The starting design was a 65-residue minibinder that laid one helix and the edge of one strand against its target, a DUF4926 domain-containing protein from Acidobacteriaceae.

Target sequence: MTPAERADLPSLTEKIVHLETVQGDKLMAKLLFVFDEGETPDLFCVEVERGQEGTWIEKPEAGYSILLADVASVKVEPNQ

Starting design: MIVEIRFFPKRVRSRKEILAAFKARRDDLREIARRQDVPVIVYYNYPGGTLRFTITSRRIRFEII

In silico complex, binder last:
């Protein structure tokens, strides 16, 4: 993830994003919070799925804290 | 075997505030999980609901209850 992409992450809070980790994990998630400070900067997200009538629904059992160093890419889902 | 910790923050109103509170303890909780080689389960029971964090040396997950 580039420095510019990292600096933009807080602007994506509460949006649905496609998140990929450096380990190759891919998920569609709502970005909940970005803690870009300290020795372990991370983000919190919750996985989402497409609900009835085309809405995005949080999967309440699937929340994650992901270190920013482990994030390969974050892309806004255009259809939300 | 697991380690369980429960918090009852009466002044917290939002999920965002819980995530901030958890972040402040994240590294300490992860070290406990690493040193004891067991999962650490942390509950935050607040007026808006419950967040349950599961911390291992490899990952941190949470559930919104």
């Amino acid at each position: 993830m580039t420095p510019a992409e990292r600096a933009d992450l807080p602007s994506l809070t509460e949006k649905i994003v496609h998140l990929e980790t450096v380990q190759g994990d891919k998920l569609m998630a709502k970005l909940l919070f970005v803690f870009d400070e300290g020795e372990t900067p991370d983000l919190f997200c919750v996985e989402v799925e497409r609900g009835q009538e085309g809405t995005w629904i949080e999967k309440p059992e699937a929340g994650y804290s992901i270190l920013l160093a482990d994030v390969a890419s974050v892309k806004v889902e255009p259809n939300q | 075997m697991i380690v369980e910790i429960r918090f009852f923050p009466k002044r917290v109103r939002s999920r965002k505030e819980i995530l901030a509170a958890f972040k402040a303890r994240r590294d300490d909780l992860r070290e406990i999980a690493r040193r004891q080689d067991v999962p650490v389960i942390v509950y935050y029971n607040y007026p808006g609901g419950t967040l349950r964090f599961t911390i291992t040396s490899r990952r941190i997950r949470f559930e919104i209850i």

Every structure and effect on binding described here was predicted by computer, not measured.

On the binder's first helix, R15, K16, L19, A20, F22 and K23 covered a hydrophobic patch formed by the target's L32, F33, F35 and F44. Binder R15 made a salt bridge with target E58, while binder K23, R26 and D27 made polar contacts around target T40 and D42. The binder's fourth strand ran alongside, with I60, F62 and I64 making backbone hydrogen bonds to target S65, G63 and P60, respectively.

Round 1 tried L19F in the helix, and the result was expected to be a stronger binder than the start. Phenylalanine touched the same target residues as leucine, L32, F33 and F44, but its ring may have filled that aromatic patch better. Binder F53 now reached target F44, binder F62 reached target C45, and binder K23 swung from target T40 and D42 to E37. This became the running best.

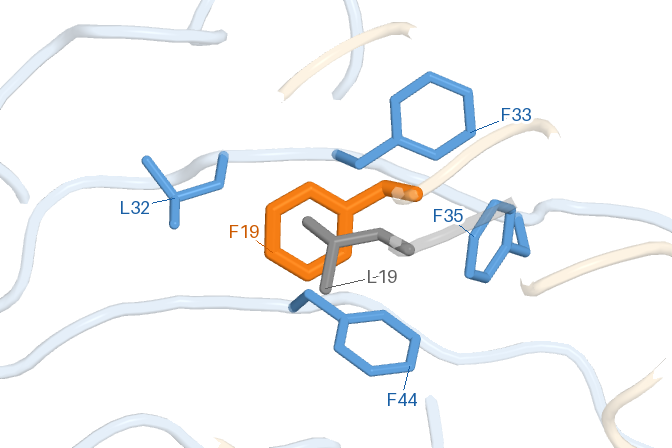
L19F beside target L32, F33, F35 and F44, with the old side chain in gray, the new one in orange and target residues in blue. Only one of the repeated predictions is pictured each time, with dashes for its possible hydrogen bonds; some don't hold up in repeat predictions, and the text doesn't count them.

Round 2 made I64R on the fourth strand, predicted to give a far weaker binder than the running best. Arginine kept the backbone hydrogen bond to target P60 but lost isoleucine's packing against V46 and P60. A long, charged side chain probably suited that nonpolar spot poorly.

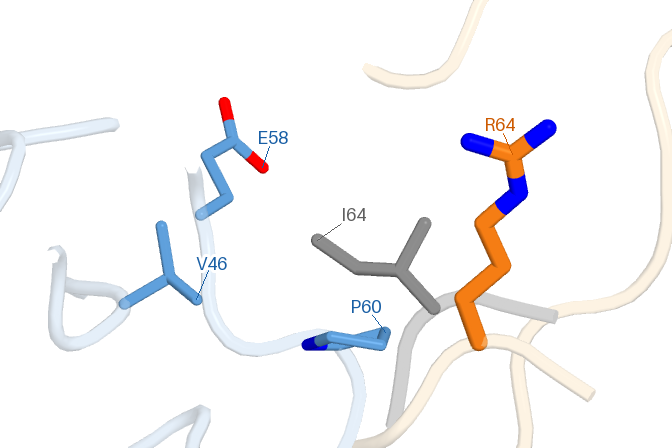
I64R with target V46, E58 and P60.

With F62L in round 3, the design was expected to be a weaker binder. From the middle of the fourth strand, phenylalanine had reached target L32, F44, C45, G63 and Y64. Leucine held only F44 and G63, suggesting that it was too small to span the site.

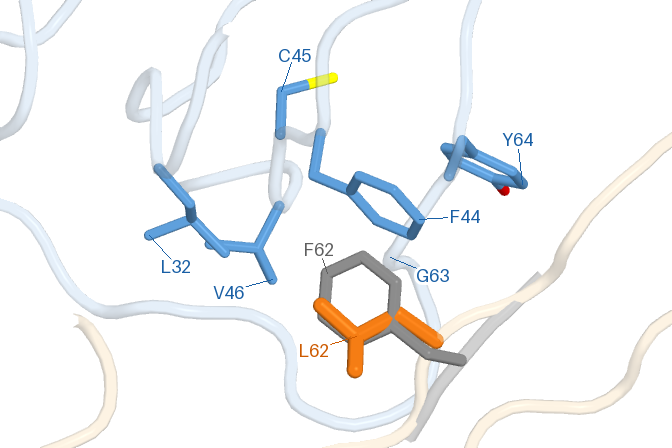
F62L among target L32, F44, C45, G63 and Y64.

Round 4 tested F62N, and the prediction was a much weaker binder. Asparagine stayed against target G63 and added a hydrogen bond to the backbone of Y64, but gave up the packing with L32, F44, C45 and Y64. The new bond apparently could not replace a buried ring.

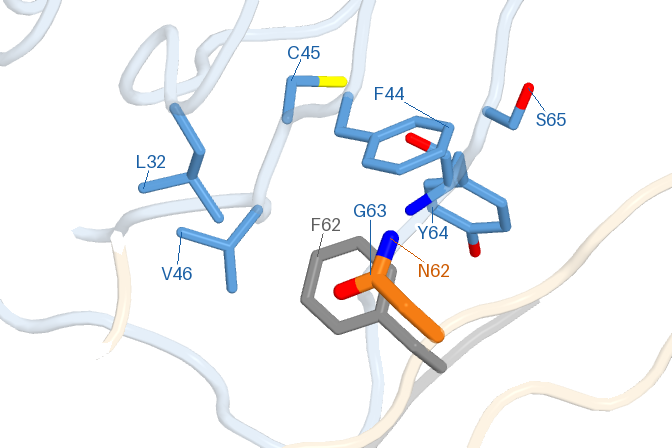
F62N among target L32, F44, C45, G63 and Y64.

D27T, in round 5, was expected to make a far weaker binder. Aspartate at this helix position had hydrogen-bonded to T40 in a target loop, whereas threonine only grazed it. Binder R26 also lost some of its hold on T40, so the aspartate may have helped seat the helix against the loop.

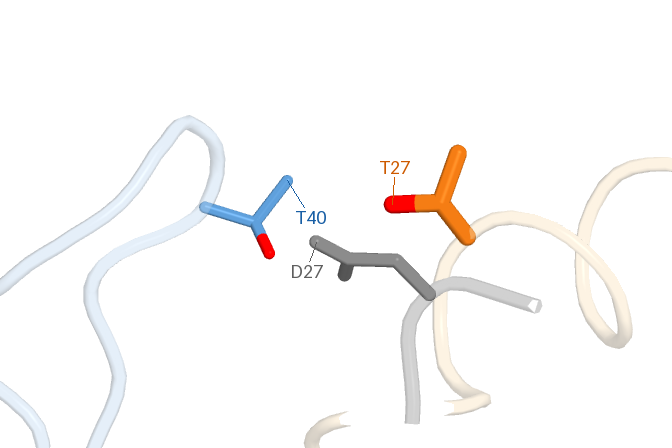
D27T next to target T40.

Round 6 introduced R13E in a binder loop, giving a predicted much weaker binder. Neither side chain touched the target consistently. Binder R15 slipped off target L32 and binder F62 off target C45, but no direct contact explained so large a change.

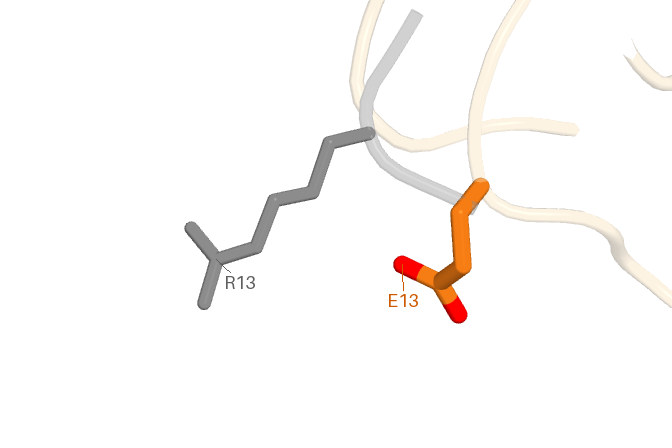
R13E, with no target residue near enough to draw.

In round 7 came I64K, expected to be a far weaker binder. Like arginine, lysine preserved the backbone bond to target P60 while losing the side-chain contacts with V46 and P60. Its flexible carbon chain seemed a poor substitute for a compact, branched one.

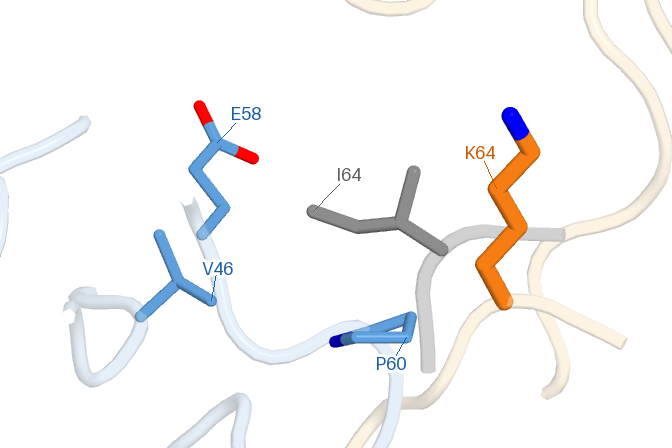
I64K with target V46, E58 and P60.

Round 8 put R15H into the helix, for a predicted weaker binder. In the running best, arginine lay against target L32 and formed salt bridges with E14 and E58, despite the positive K30 nearby. Histidine rested on target F33 instead, and the lost charge pairs probably outweighed that new contact.

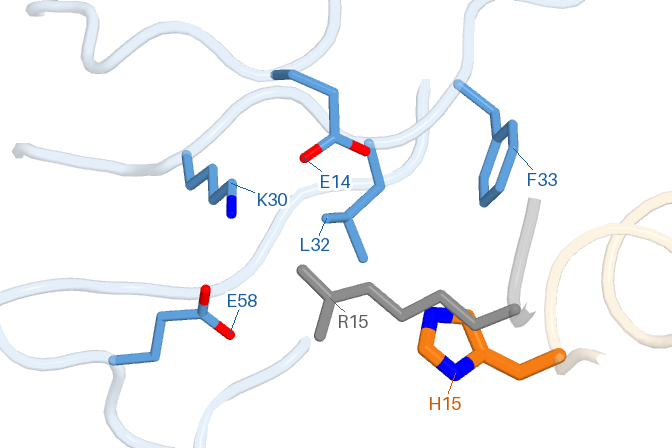
R15H amid target E14, K30, L32, F33 and E58.

The round 9 mutation, F53V on the third strand, was expected to yield a weaker binder. Phenylalanine had leaned on target F44, which valine seemed too short to reach. Binder I64 also came away from target V46.

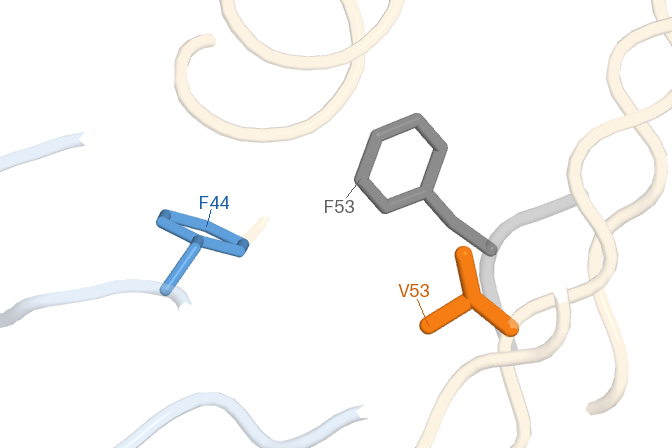
F53V near target F44.

Round 10 tried I64H, and a much weaker binder was predicted. The backbone bond to target P60 survived again, and the packing against V46 and P60 again disappeared. A flat, polar ring apparently fitted no better than the charged chains.

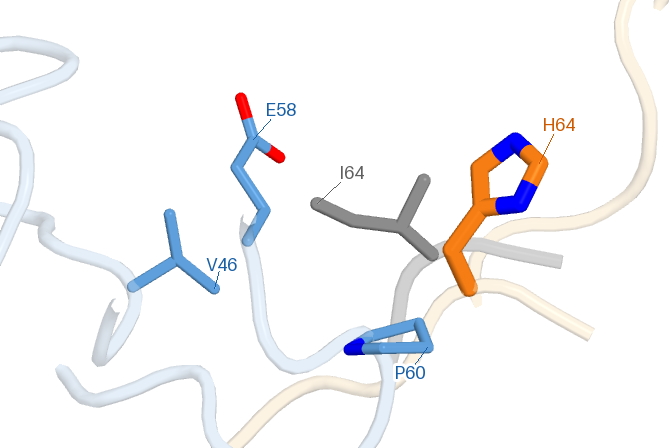
I64H with target V46, E58 and P60.

A20K, on the helix, was expected to produce a weaker binder in round 11. Alanine had touched target F33, and lysine touched both F33 and F35. Placing a charge beside those rings may have cost more than the extra contact earned, though binder K23 and R26 also changed their contacts.

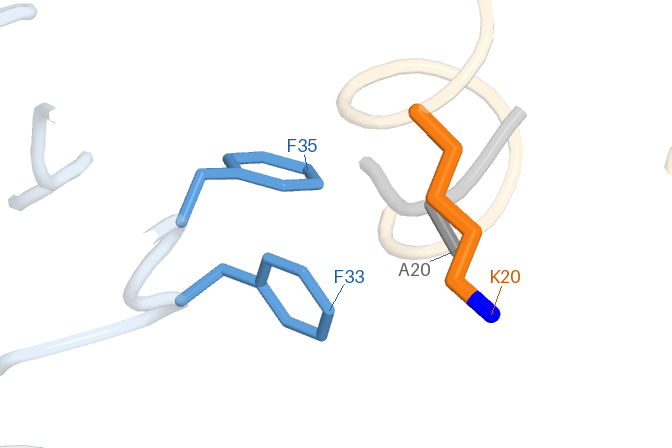
A20K beside target F33 and F35.

Round 12 brought F62Y, predicted to be a far weaker binder. The complex could no longer be modelled with confidence, so there were no new contacts to compare. One possibility is that the site around target L32, F44 and C45 could not accommodate tyrosine's hydroxyl group.

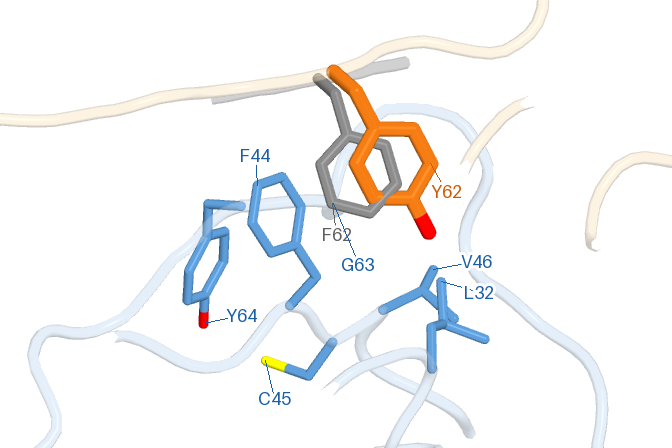
F62Y with target L32, F44, C45, G63 and Y64.

For I64V in round 13, the expectation was a much weaker binder. Valine is only one carbon smaller than isoleucine, yet it lost the packing against target V46 and P60, leaving just the backbone bond. Reach seemed to matter here as well as hydrophobicity.

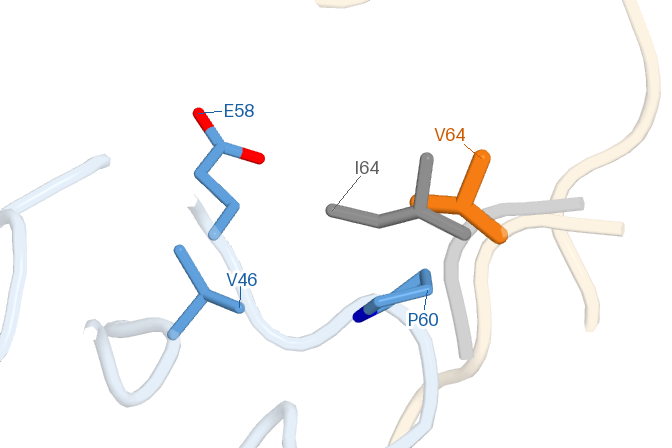
I64V with target V46, E58 and P60.

Round 14 made I64L, also predicted to give a far weaker binder. Leucine still touched and hydrogen-bonded to target P60 but missed V46, and binder F53 left target F44. Since leucine and isoleucine are isomers, the position appeared sensitive to where the side chain branches.

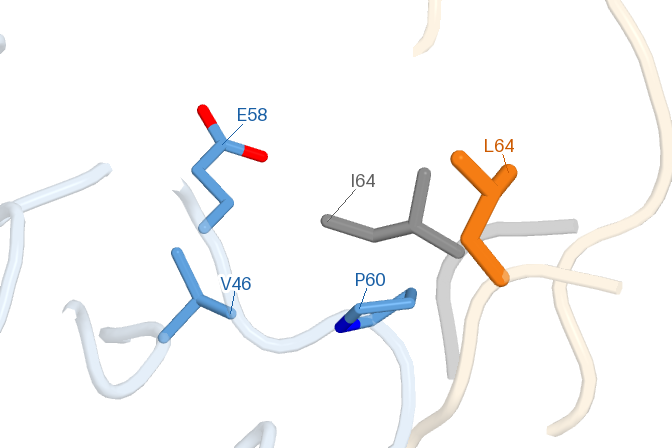
I64L with target V46, E58 and P60.

With K23M in round 15, the design was expected to bind about as well as the running best. Lysine had lain against target F35 and formed a salt bridge with E37, while methionine lay against F35, D42 and F44. Nonpolar contact may have offset the lost charge pair. The mutation was not carried forward.

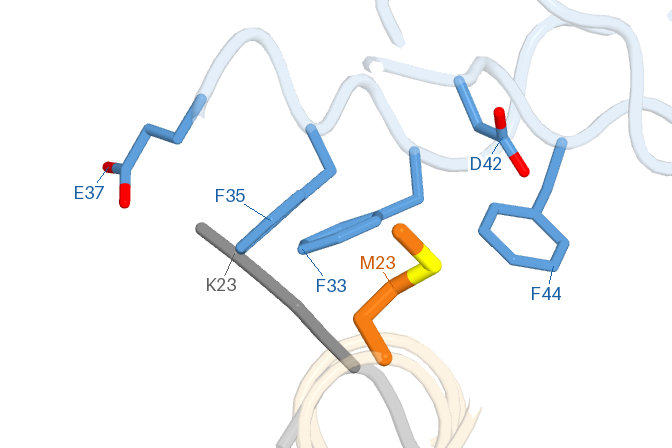
K23M among target F33, F35, E37, D42 and F44.

Round 16 tested F53R, and the design was expected to be a much weaker binder. No reliable placement on the target emerged, so any explanation is tentative. Together with the valine result, it suggested that target F44 favored a large nonpolar neighbor here.

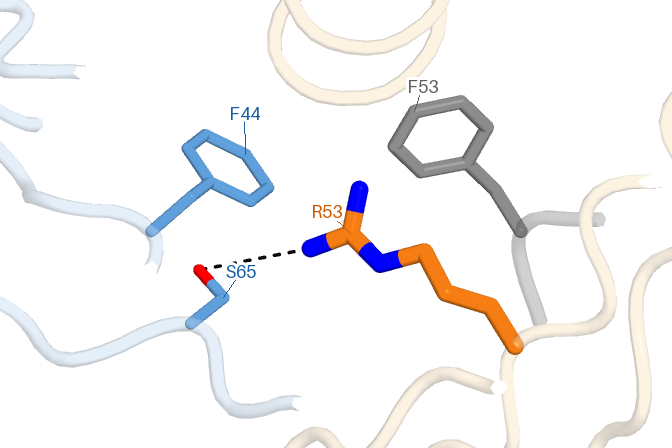
F53R with target F44 and S65.

R61L, on the fourth strand, gave a predicted weaker binder in round 17. Both side chains rested against target Y64. Elsewhere, binder R15 lost target L32 and binder K23 moved from target E37 toward T40 and D42, but the contacts offered no clear cause.

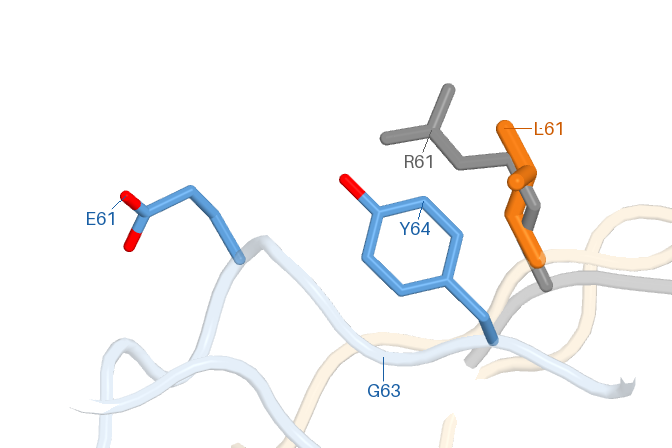
R61L beside target E61, G63 and Y64.

Round 18 placed R26E in the helix, and the result was expected to be a far stronger binder. Arginine had hydrogen-bonded to target T40 and formed a salt bridge with D42. Glutamate gave up both and put a negative charge near D42, which would normally be unfavorable. Binder K23, however, left target E37 to bond with T40 and D42, and perhaps served that site better without an arginine beside it. Binder I64 also lost its contact with target V46, so the contacts did not fully explain the gain. The mutation joined the running best.

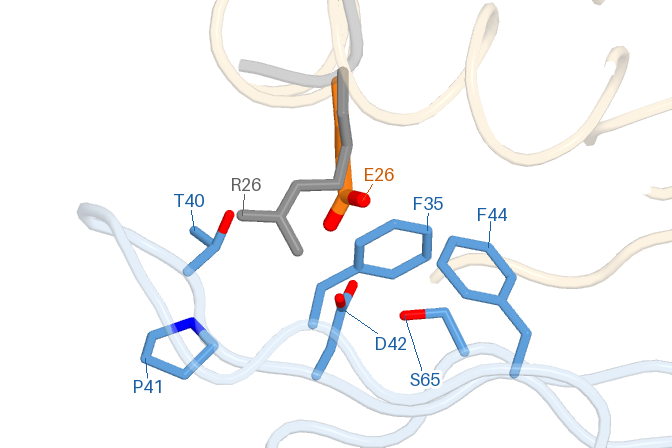
R26E with target F35, T40, P41, D42, F44 and S65.

The best design overall carried L19F and R26E. It was expected to be a far stronger binder than the start, and its interface was modelled with confidence.

Final design: MIVEIRFFPKRVRSRKEIFAAFKAREDDLREIARRQDVPVIVYYNYPGGTLRFTITSRRIRFEII

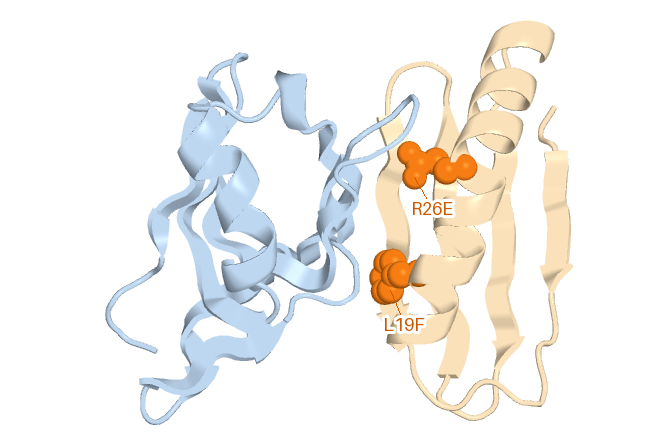
The whole final complex, with the target in pale blue, the binder in pale orange and the L19F and R26E side chains as orange spheres.

For this target, the predictions favor a binder that covers the patch around target L32, F33 and F44 with aromatic rings. Phenylalanine was preferred to leucine at binder position 19, to valine and arginine at 53, and to leucine, asparagine and even tyrosine at 62. They also favor a strand paired with the target's backbone, with isoleucine at binder position 64 beside target P60. Charged, polar, shorter and differently branched replacements all fared far worse there, even with the backbone bond intact.

Around that core, the predictions favor binder aspartate at 27 for target T40, and glutamate over arginine at 26, with lysine at 23 bridging to target D42. Methionine matched that lysine, but was tested only alongside R26. The other binder changes to avoid are histidine for the salt-bridging R15, lysine for the small A20, and, for less clear reasons, glutamate for R13 and leucine for R61.